# Nanobody design against a thioredoxin domain-containing protein

The target is a thioredoxin domain-containing protein from Rhodosorus marinus.

Target sequence: MYSFVNGVGFESRRGGVAKRERRARFTVVEAVRSLKDADFEESVLKAEKPVLVDFYATWCGPCKLLSPLVDWAGREYKDSLEVYKVNIDEETEYVKMFNISALPHLVLFHNGKDKMHVTGLLKKGELAKQLEEHLQN

Starting nanobody, numbered sequentially along the chain: QVQLVESGGGLVQAGDSLRLSCAASGRTDSLLVMGWFRQAPGKERERVASILLDDGLTDYADSVKGRFTISRDNAKRTLYLQMNTLKPEDTAVYYCAAVDSDQKEYWGQGTQVTVSS

Folding the sequences together gives this model.
Amino acid sequence: MYSFVNGVGFESRRGGVAKRERRARFTVVEAVRSLKDADFEESVLKAEKPVLVDFYATWCGPCKLLSPLVDWAGREYKDSLEVYKVNIDEETEYVKMFNISALPHLVLFHNGKDKMHVTGLLKKGELAKQLEEHLQN
Amino acid sequence: QVQLVESGGGLVQAGDSLRLSCAASGRTDSLLVMGWFRQAPGKERERVASILLDDGLTDYADSVKGRFTISRDNAKRTLYLQMNTLKPEDTAVYYCAAVDSDQKEYWGQGTQVTVSS
């Protein structure tokens, strides 16, 4: 796992400061956090930042294949976006409220409103475009 | 349609390496993601690794990080799983899976990997 200083091949250049992206990578890239219904209002609906929620189920194979894209979004937009996942078999209140009927299902929330719904897998560029439309005022 | 055919399974000793292949044929131009799953006897099927086909982003189950590498050959439409430092716990049927832009799932028939101590 940590052979990554590996790949950096060590310093494409000698400027130690030029390696700030690696120092940002000192922050462990955390897996997207799971939410329970009890925490959804505070973490999603009352959040100051936009929040992307990945609604999934453990029996949903495509949902598990989506994780690289959702993890990427959490890393790429970490300063402007919060990202969570919700297991629809365990948490049902907001699944019903926002009419989550097909998986995988991504919803962008901002100011307590569901601004964007995406069902199914999509390309990284398309997700980025849709997110950036909502993340820029 | 898309057809997925796994190969490369077999019986190996703990510590050995093995490379699985998954050949994709048919209308593969609409595939968005591919991955490997495995199912040991009496266990639920679990994701092993996945790769997004547009930019190559990958993810791995914690149990295989650092030992397994998913990759693909764009020209041949072949997905690989390089499995190093195999353990008896890696014994399972390994399945290739893909999802297309219409969200249709495709699965191979599986290939057996058995790791003896």

All structures and binding effects here are computed predictions that experiments would have to confirm.

## Across the binding loops

How does Gly35Tyr/Leu52Ser/Asp54Gly, in the nanobody's CDR1 and CDR2, compare with the starting design?

Result: It scores below the start, which remains the working design. No reliable pose emerges. Originally, Leu52 rests on target Pro68 and Leu69, Asp54 hydrogen-bonds to the backbone of target Lys124, and Gly35 grazes target Leu65. Lost contacts or crowding by tyrosine could be responsible.

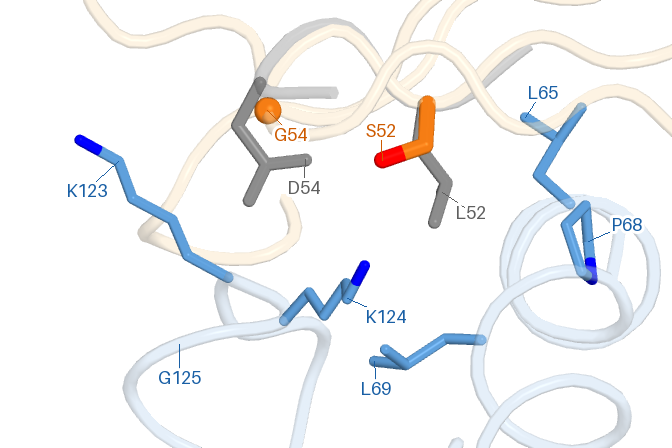
Leu52Ser and Asp54Gly laid onto the earlier pose near target Pro68, Leu69 and Lys124, with old side chains gray, new ones orange and target residues blue. Each close-up shows one of several predicted models, with close polar atoms joined by dashes; the text follows the consensus of the predictions, so the two can differ.

What happens with Ser30Ile in CDR1 and Ser101Arg/Gln103Ala in CDR3?

Result: The variant scores about level and is set aside. Arg101 forms a salt bridge with target Glu126 but lies near the positive target Lys123. Ala103 gives up glutamine's hydrogen bond to the backbone of target Leu121, and position 30 makes no lasting contact. Gains and losses may cancel.

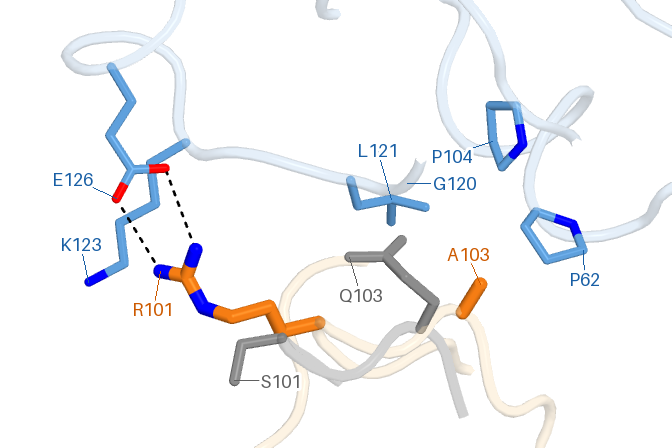
Gln103Ala and Ser101Arg beside target Leu121, Lys123 and Glu126.

How does Val33Ala/Gln103Ala/Glu105Asp, shortening side chains in CDR1 and CDR3, fare?

Result: It is predicted to bind more tightly and becomes the working design. Ala33 still meets target Leu65, Asp105 still meets target Pro62, and Ala103 lies against target Leu121 without the hydrogen bond. Binder Asp54 leaves target Lys123, but binder Arg47 gains hydrogen bonds to target Ser67 and the Lys64 backbone, and binder Ser50 to the target's Leu65 backbone. Smaller residues may let the surfaces settle together.

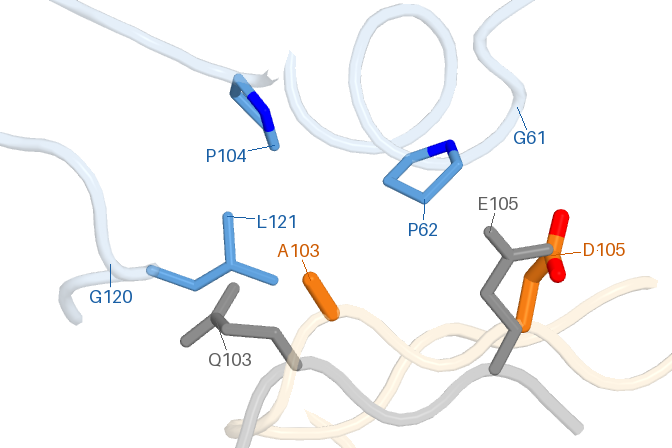
Gln103Ala and Glu105Asp near target Pro62, Gly120 and Leu121.

What does the lone reversal Ala33Val do in CDR1?

Result: The variant scores far below the working design and is dropped. It has no dependable pose. Alanine's methyl group already reaches target Leu65, so branched valine may be too bulky in this background, although the starting design accommodates it.

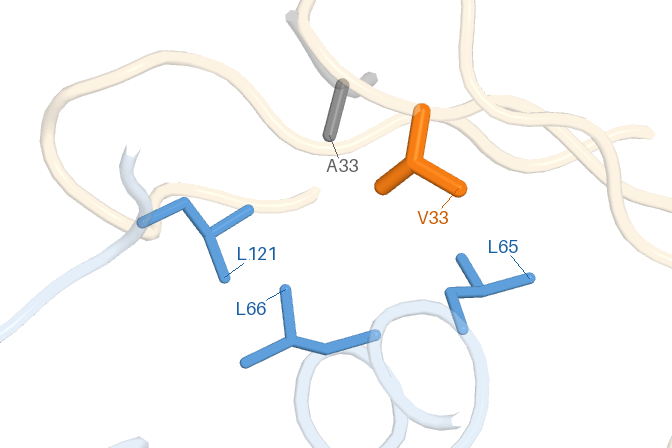
Ala33Val near target Leu65, Leu66 and Leu121.

## CDR2 and the helix it faces

Does Asp59Gln in CDR2 change the prediction?

Result: Predicted binding is essentially unchanged, and Asp59 stays. Glutamine keeps the contacts with target Ser67 and Pro68 and replaces a like-charge approach to target Asp71 with a hydrogen bond. Binder Ser50 loses its backbone hydrogen bond to target Leu65, perhaps offsetting that benefit.

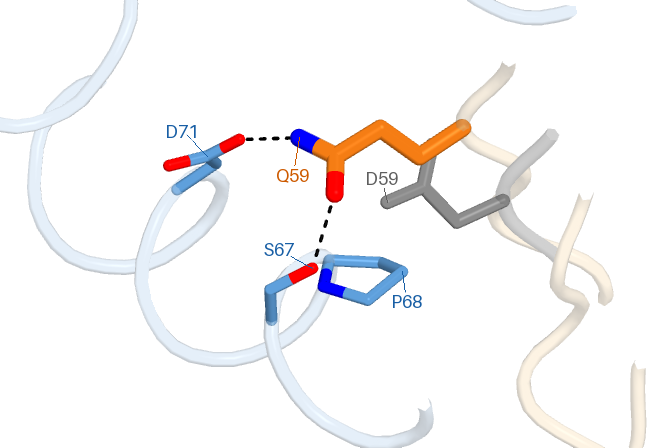
Asp59Gln beside target Ser67, Pro68 and Asp71.

What follows from Gly35Asn/Leu52Phe, in CDR1 and CDR2?

Result: This variant is predicted to bind more weakly and is not kept. Asn35 presses on target Leu65, while Phe52 retains target Pro68 and Leu69 but loses Leu66. The binder shifts: Asp59 gains a salt bridge to target Arg75, but Ala33 leaves target Leu65 and Arg47 leaves target Lys64. The added bulk probably displaces useful contacts.

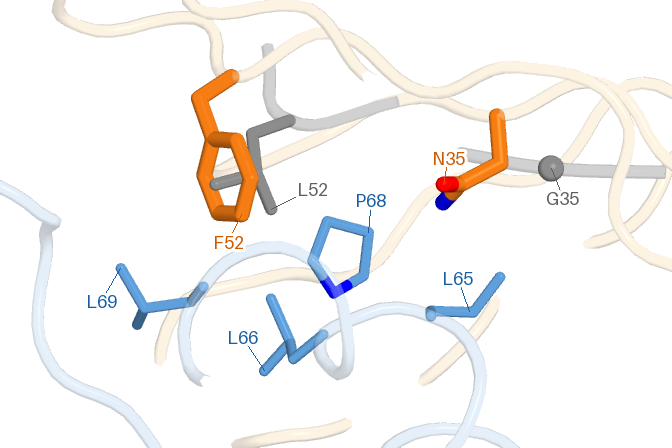
Leu52Phe and Gly35Asn near target Leu65, Leu66, Pro68 and Leu69.

## CDR3 and the flank of CDR2

Where does Val99Ala in CDR3 land?

Result: It scores far above the working design and takes its place. Alanine keeps valine's contacts with target Pro62 and Leu121 but releases Leu65. In the shifted pose, binder Ser101 forms a backbone-to-backbone hydrogen bond with target Leu121, and binder Leu32 and Asp54 reach target Leu122 and Lys123, respectively. Although binder Ser50 and Leu52 give up some helix contact, removing bulk seems to seat the nanobody better against the target's loop.

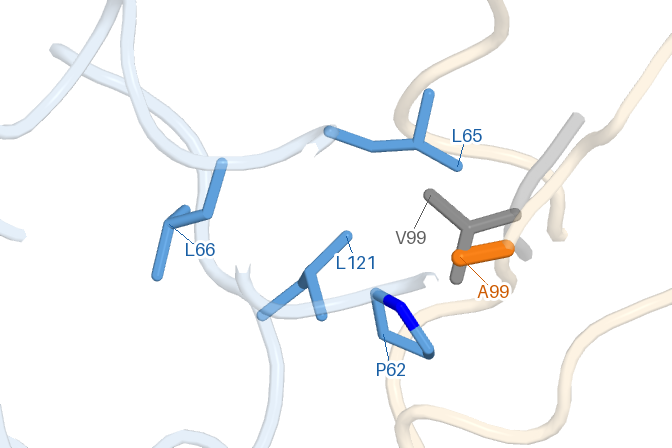
Val99Ala among target Pro62, Leu65 and Leu121.

What is the effect of Leu57Asp/Thr58Trp in CDR2 with Asp105His in CDR3?

Result: Predicted binding is much weaker, so the working design stands. Position 57 trades hydrophobic contact with target Trp72 for a salt bridge to target Lys124. Trp58 only brushes the target, mostly its N-terminal stretch, and His105 adds target Gly61 to the Pro62 contact. The pose moves, breaking binder Asp59's hydrogen bond to target Ser67. Losing the Trp72 contact is one plausible cost.

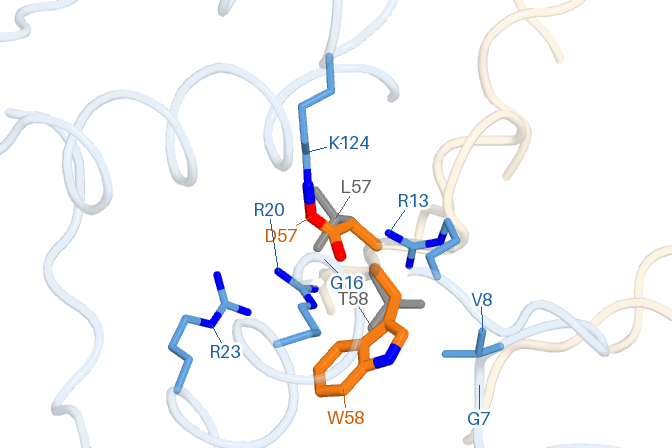
Thr58Trp and Leu57Asp near target Val8, Arg20, Arg23 and Lys124, with the old binder laid onto the new pose.

And Leu57Phe alone, in CDR2?

Result: It falls far below the working design and is discarded. Phenylalanine keeps target Trp72 and adds Pro68, but the binder moves, pulling Ser50 off target Leu65 and Pro68 and breaking Arg47's hydrogen bond to target Ser67. Leucine's size and shape appear to matter beyond hydrophobicity.

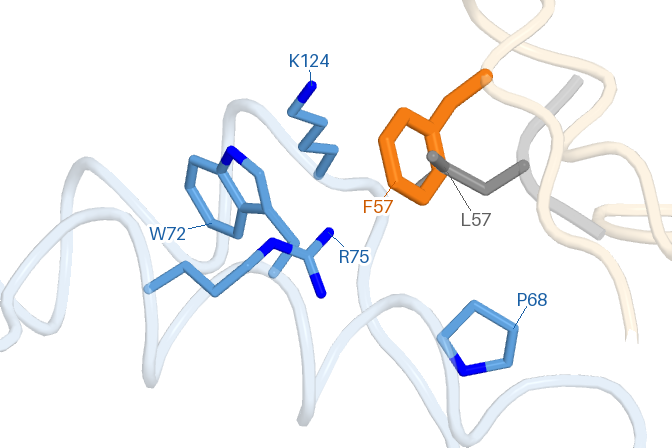
Leu57Phe beside target Pro68 and Trp72.

How does CDR3 respond to Ala99Val/Ser101Pro/Asp105Glu?

Result: The variant scores below the working design and is left behind. Val99 regains target Leu65, Glu105 keeps target Pro62, and binder Leu32 slips off target Leu122. Proline, which lacks a backbone NH, loses the hydrogen bond to target Leu121. The shift largely undoes the changes seen with Val99Ala, though the blame cannot be divided.

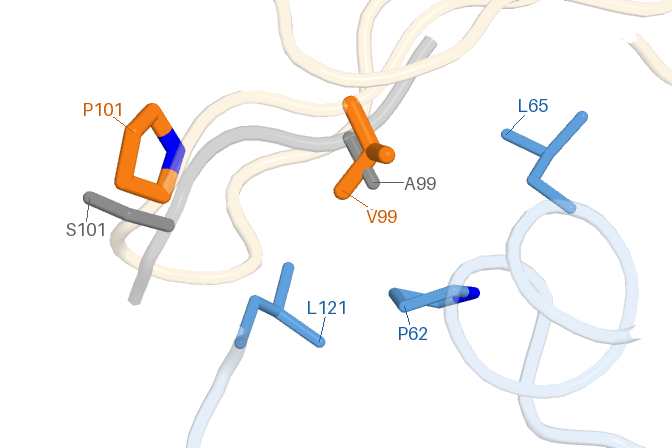
Ala99Val and Ser101Pro near target Pro62, Leu65 and Leu121.

## Binder position 50 and its surroundings

What comes of Ser50Asp/Leu57Gln in CDR2 with Asp100Phe in CDR3?

Result: Much weaker binding is predicted, and none is adopted. No trustworthy pose is found. In the working design, Ser50 nestles against target Leu65 and Pro68, Leu57 covers target Trp72, and Asp100 skims target Leu121. Burying a charge at 50 and making 57 polar could both hurt.

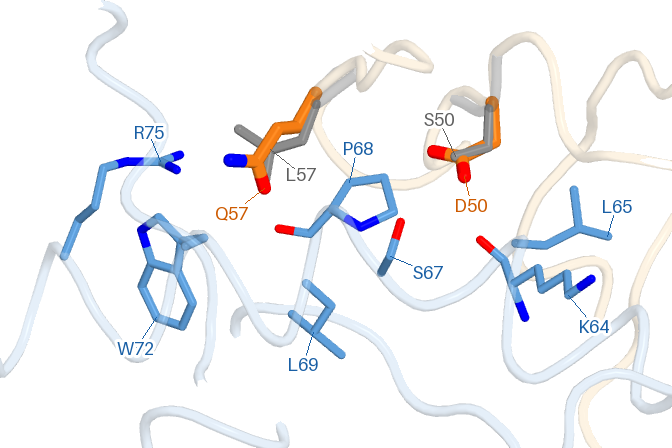
Ser50Asp and Leu57Gln laid onto the earlier pose near target Leu65, Pro68 and Trp72.

How does Leu32Tyr/Ser50Gln/Asp54Glu, in CDR1 and CDR2, compare?

Result: It scores far below the working design, which is retained. The pose is uncertain. Beforehand, Leu32 lies along target Leu121, Leu122 and Lys123, and Asp54 also meets that lysine. Every replacement is larger, suggesting crowding.

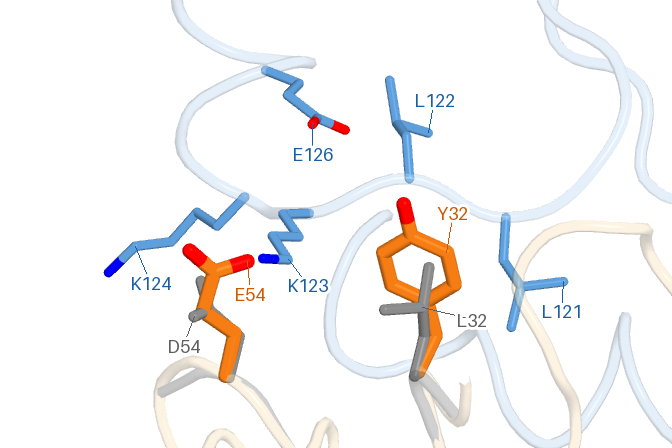
Leu32Tyr and Asp54Glu laid onto the earlier pose near target Leu121, Leu122 and Lys123.

What about Ser50Tyr/Asp59Ser in CDR2 with Ser101Thr in CDR3?

Result: This variant is predicted to bind far more weakly and is passed over. It yields no convincing pose. Tyrosine may not fit serine's space by target Leu65 and Pro68, but the hydrogen bonds from binder Asp59 to target Ser67 and binder Ser101 to target Leu121 could also suffer.

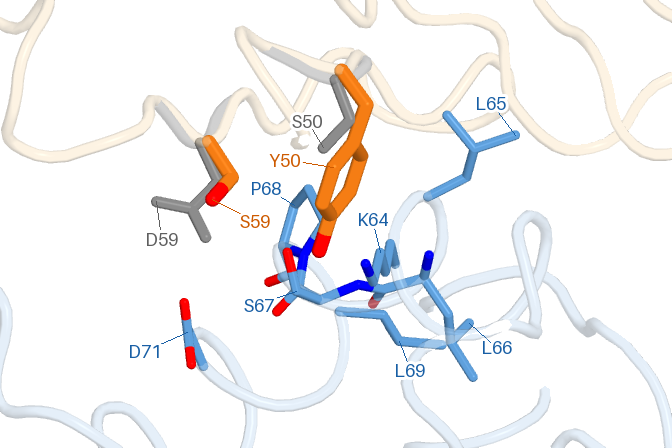
Ser50Tyr and Asp59Ser laid onto the earlier pose near target Leu65, Ser67 and Pro68.

## CDR1 and CDR3

What does Ser30Ile/Ser101Arg, in CDR1 and CDR3, do in the present background?

Result: The pair scores far above the working design and replaces it. Arg101 preserves the backbone hydrogen bond to target Leu121 and adds a salt bridge to target Glu126. As the pose adjusts, binder Phe37 reaches target Gly61, and binder Asp55 loses its salt bridge to target Lys124. Ile30 has no stable contact, making arginine the likelier contributor, though neither is tested alone. The earlier neutral outcome with this pair suggests that context matters.

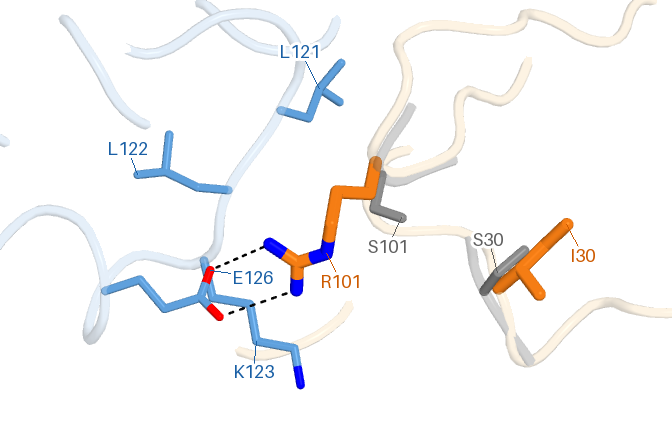
Ser101Arg and Ser30Ile with target Leu121, Lys123 and Glu126, the old binder laid onto the new pose.

How does Gly35Pro in CDR1 turn out?

Result: Predicted binding is far weaker, so glycine stays. No credible pose remains. Gly35 only grazes target Leu65, so lost contact explains little; proline may instead distort the backbone or crowd the site.

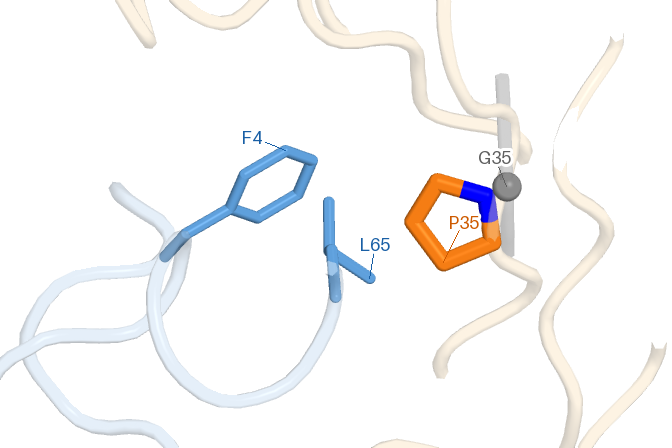
Gly35Pro with target Phe4 and Leu65.

## The interface as a whole

The best design carries Ser30Ile/Val33Ala/Val99Ala/Ser101Arg/Gln103Ala/Glu105Asp. It scores far above the start, and its interface is modelled with confidence.

Final sequence: QVQLVESGGGLVQAGDSLRLSCAASGRTDILLAMGWFRQAPGKERERVASILLDDGLTDYADSVKGRFTISRDNAKRTLYLQMNTLKPEDTAVYYCAAADRDAKDYWGQGTQVTVSS

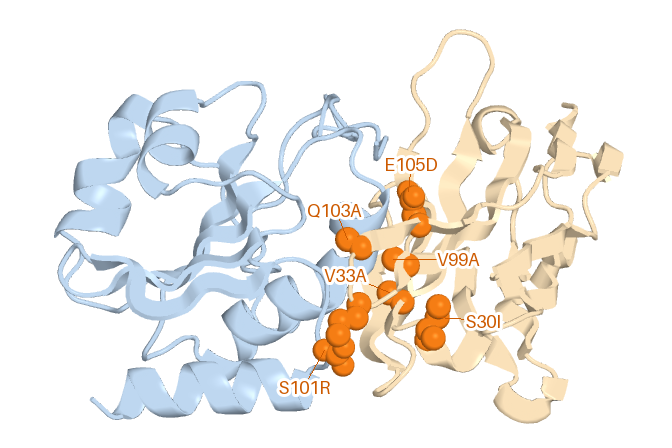
The final complex, with the target pale blue, the binder pale orange and side chains that differ from the start as orange spheres.

Around target Pro62, Leu65 and Leu121, the predictions favor small binder residues, most clearly alanine at 33 and 99. Gly35 and Ser50 also appear suited, since every variant enlarging either scores lower, although Ser50 is never changed alone.

Along the target's helices, the favored design uses Phe37 and Arg47 against Lys64, Arg47 and Asp59 to hydrogen-bond with Ser67, and leucines at 52 and 57 to cover Pro68, Leu69 and Trp72. At the target's Leu121 to Glu126 stretch, it places hydrophobic Leu32 and an arginine at 101 that supplies both a backbone hydrogen bond and a positive charge.

The predictions argue against bulk near target Leu65, phenylalanine or polar residues at binder 57, proline at 35 and probably 101, and new salt bridges that come at the expense of close packing.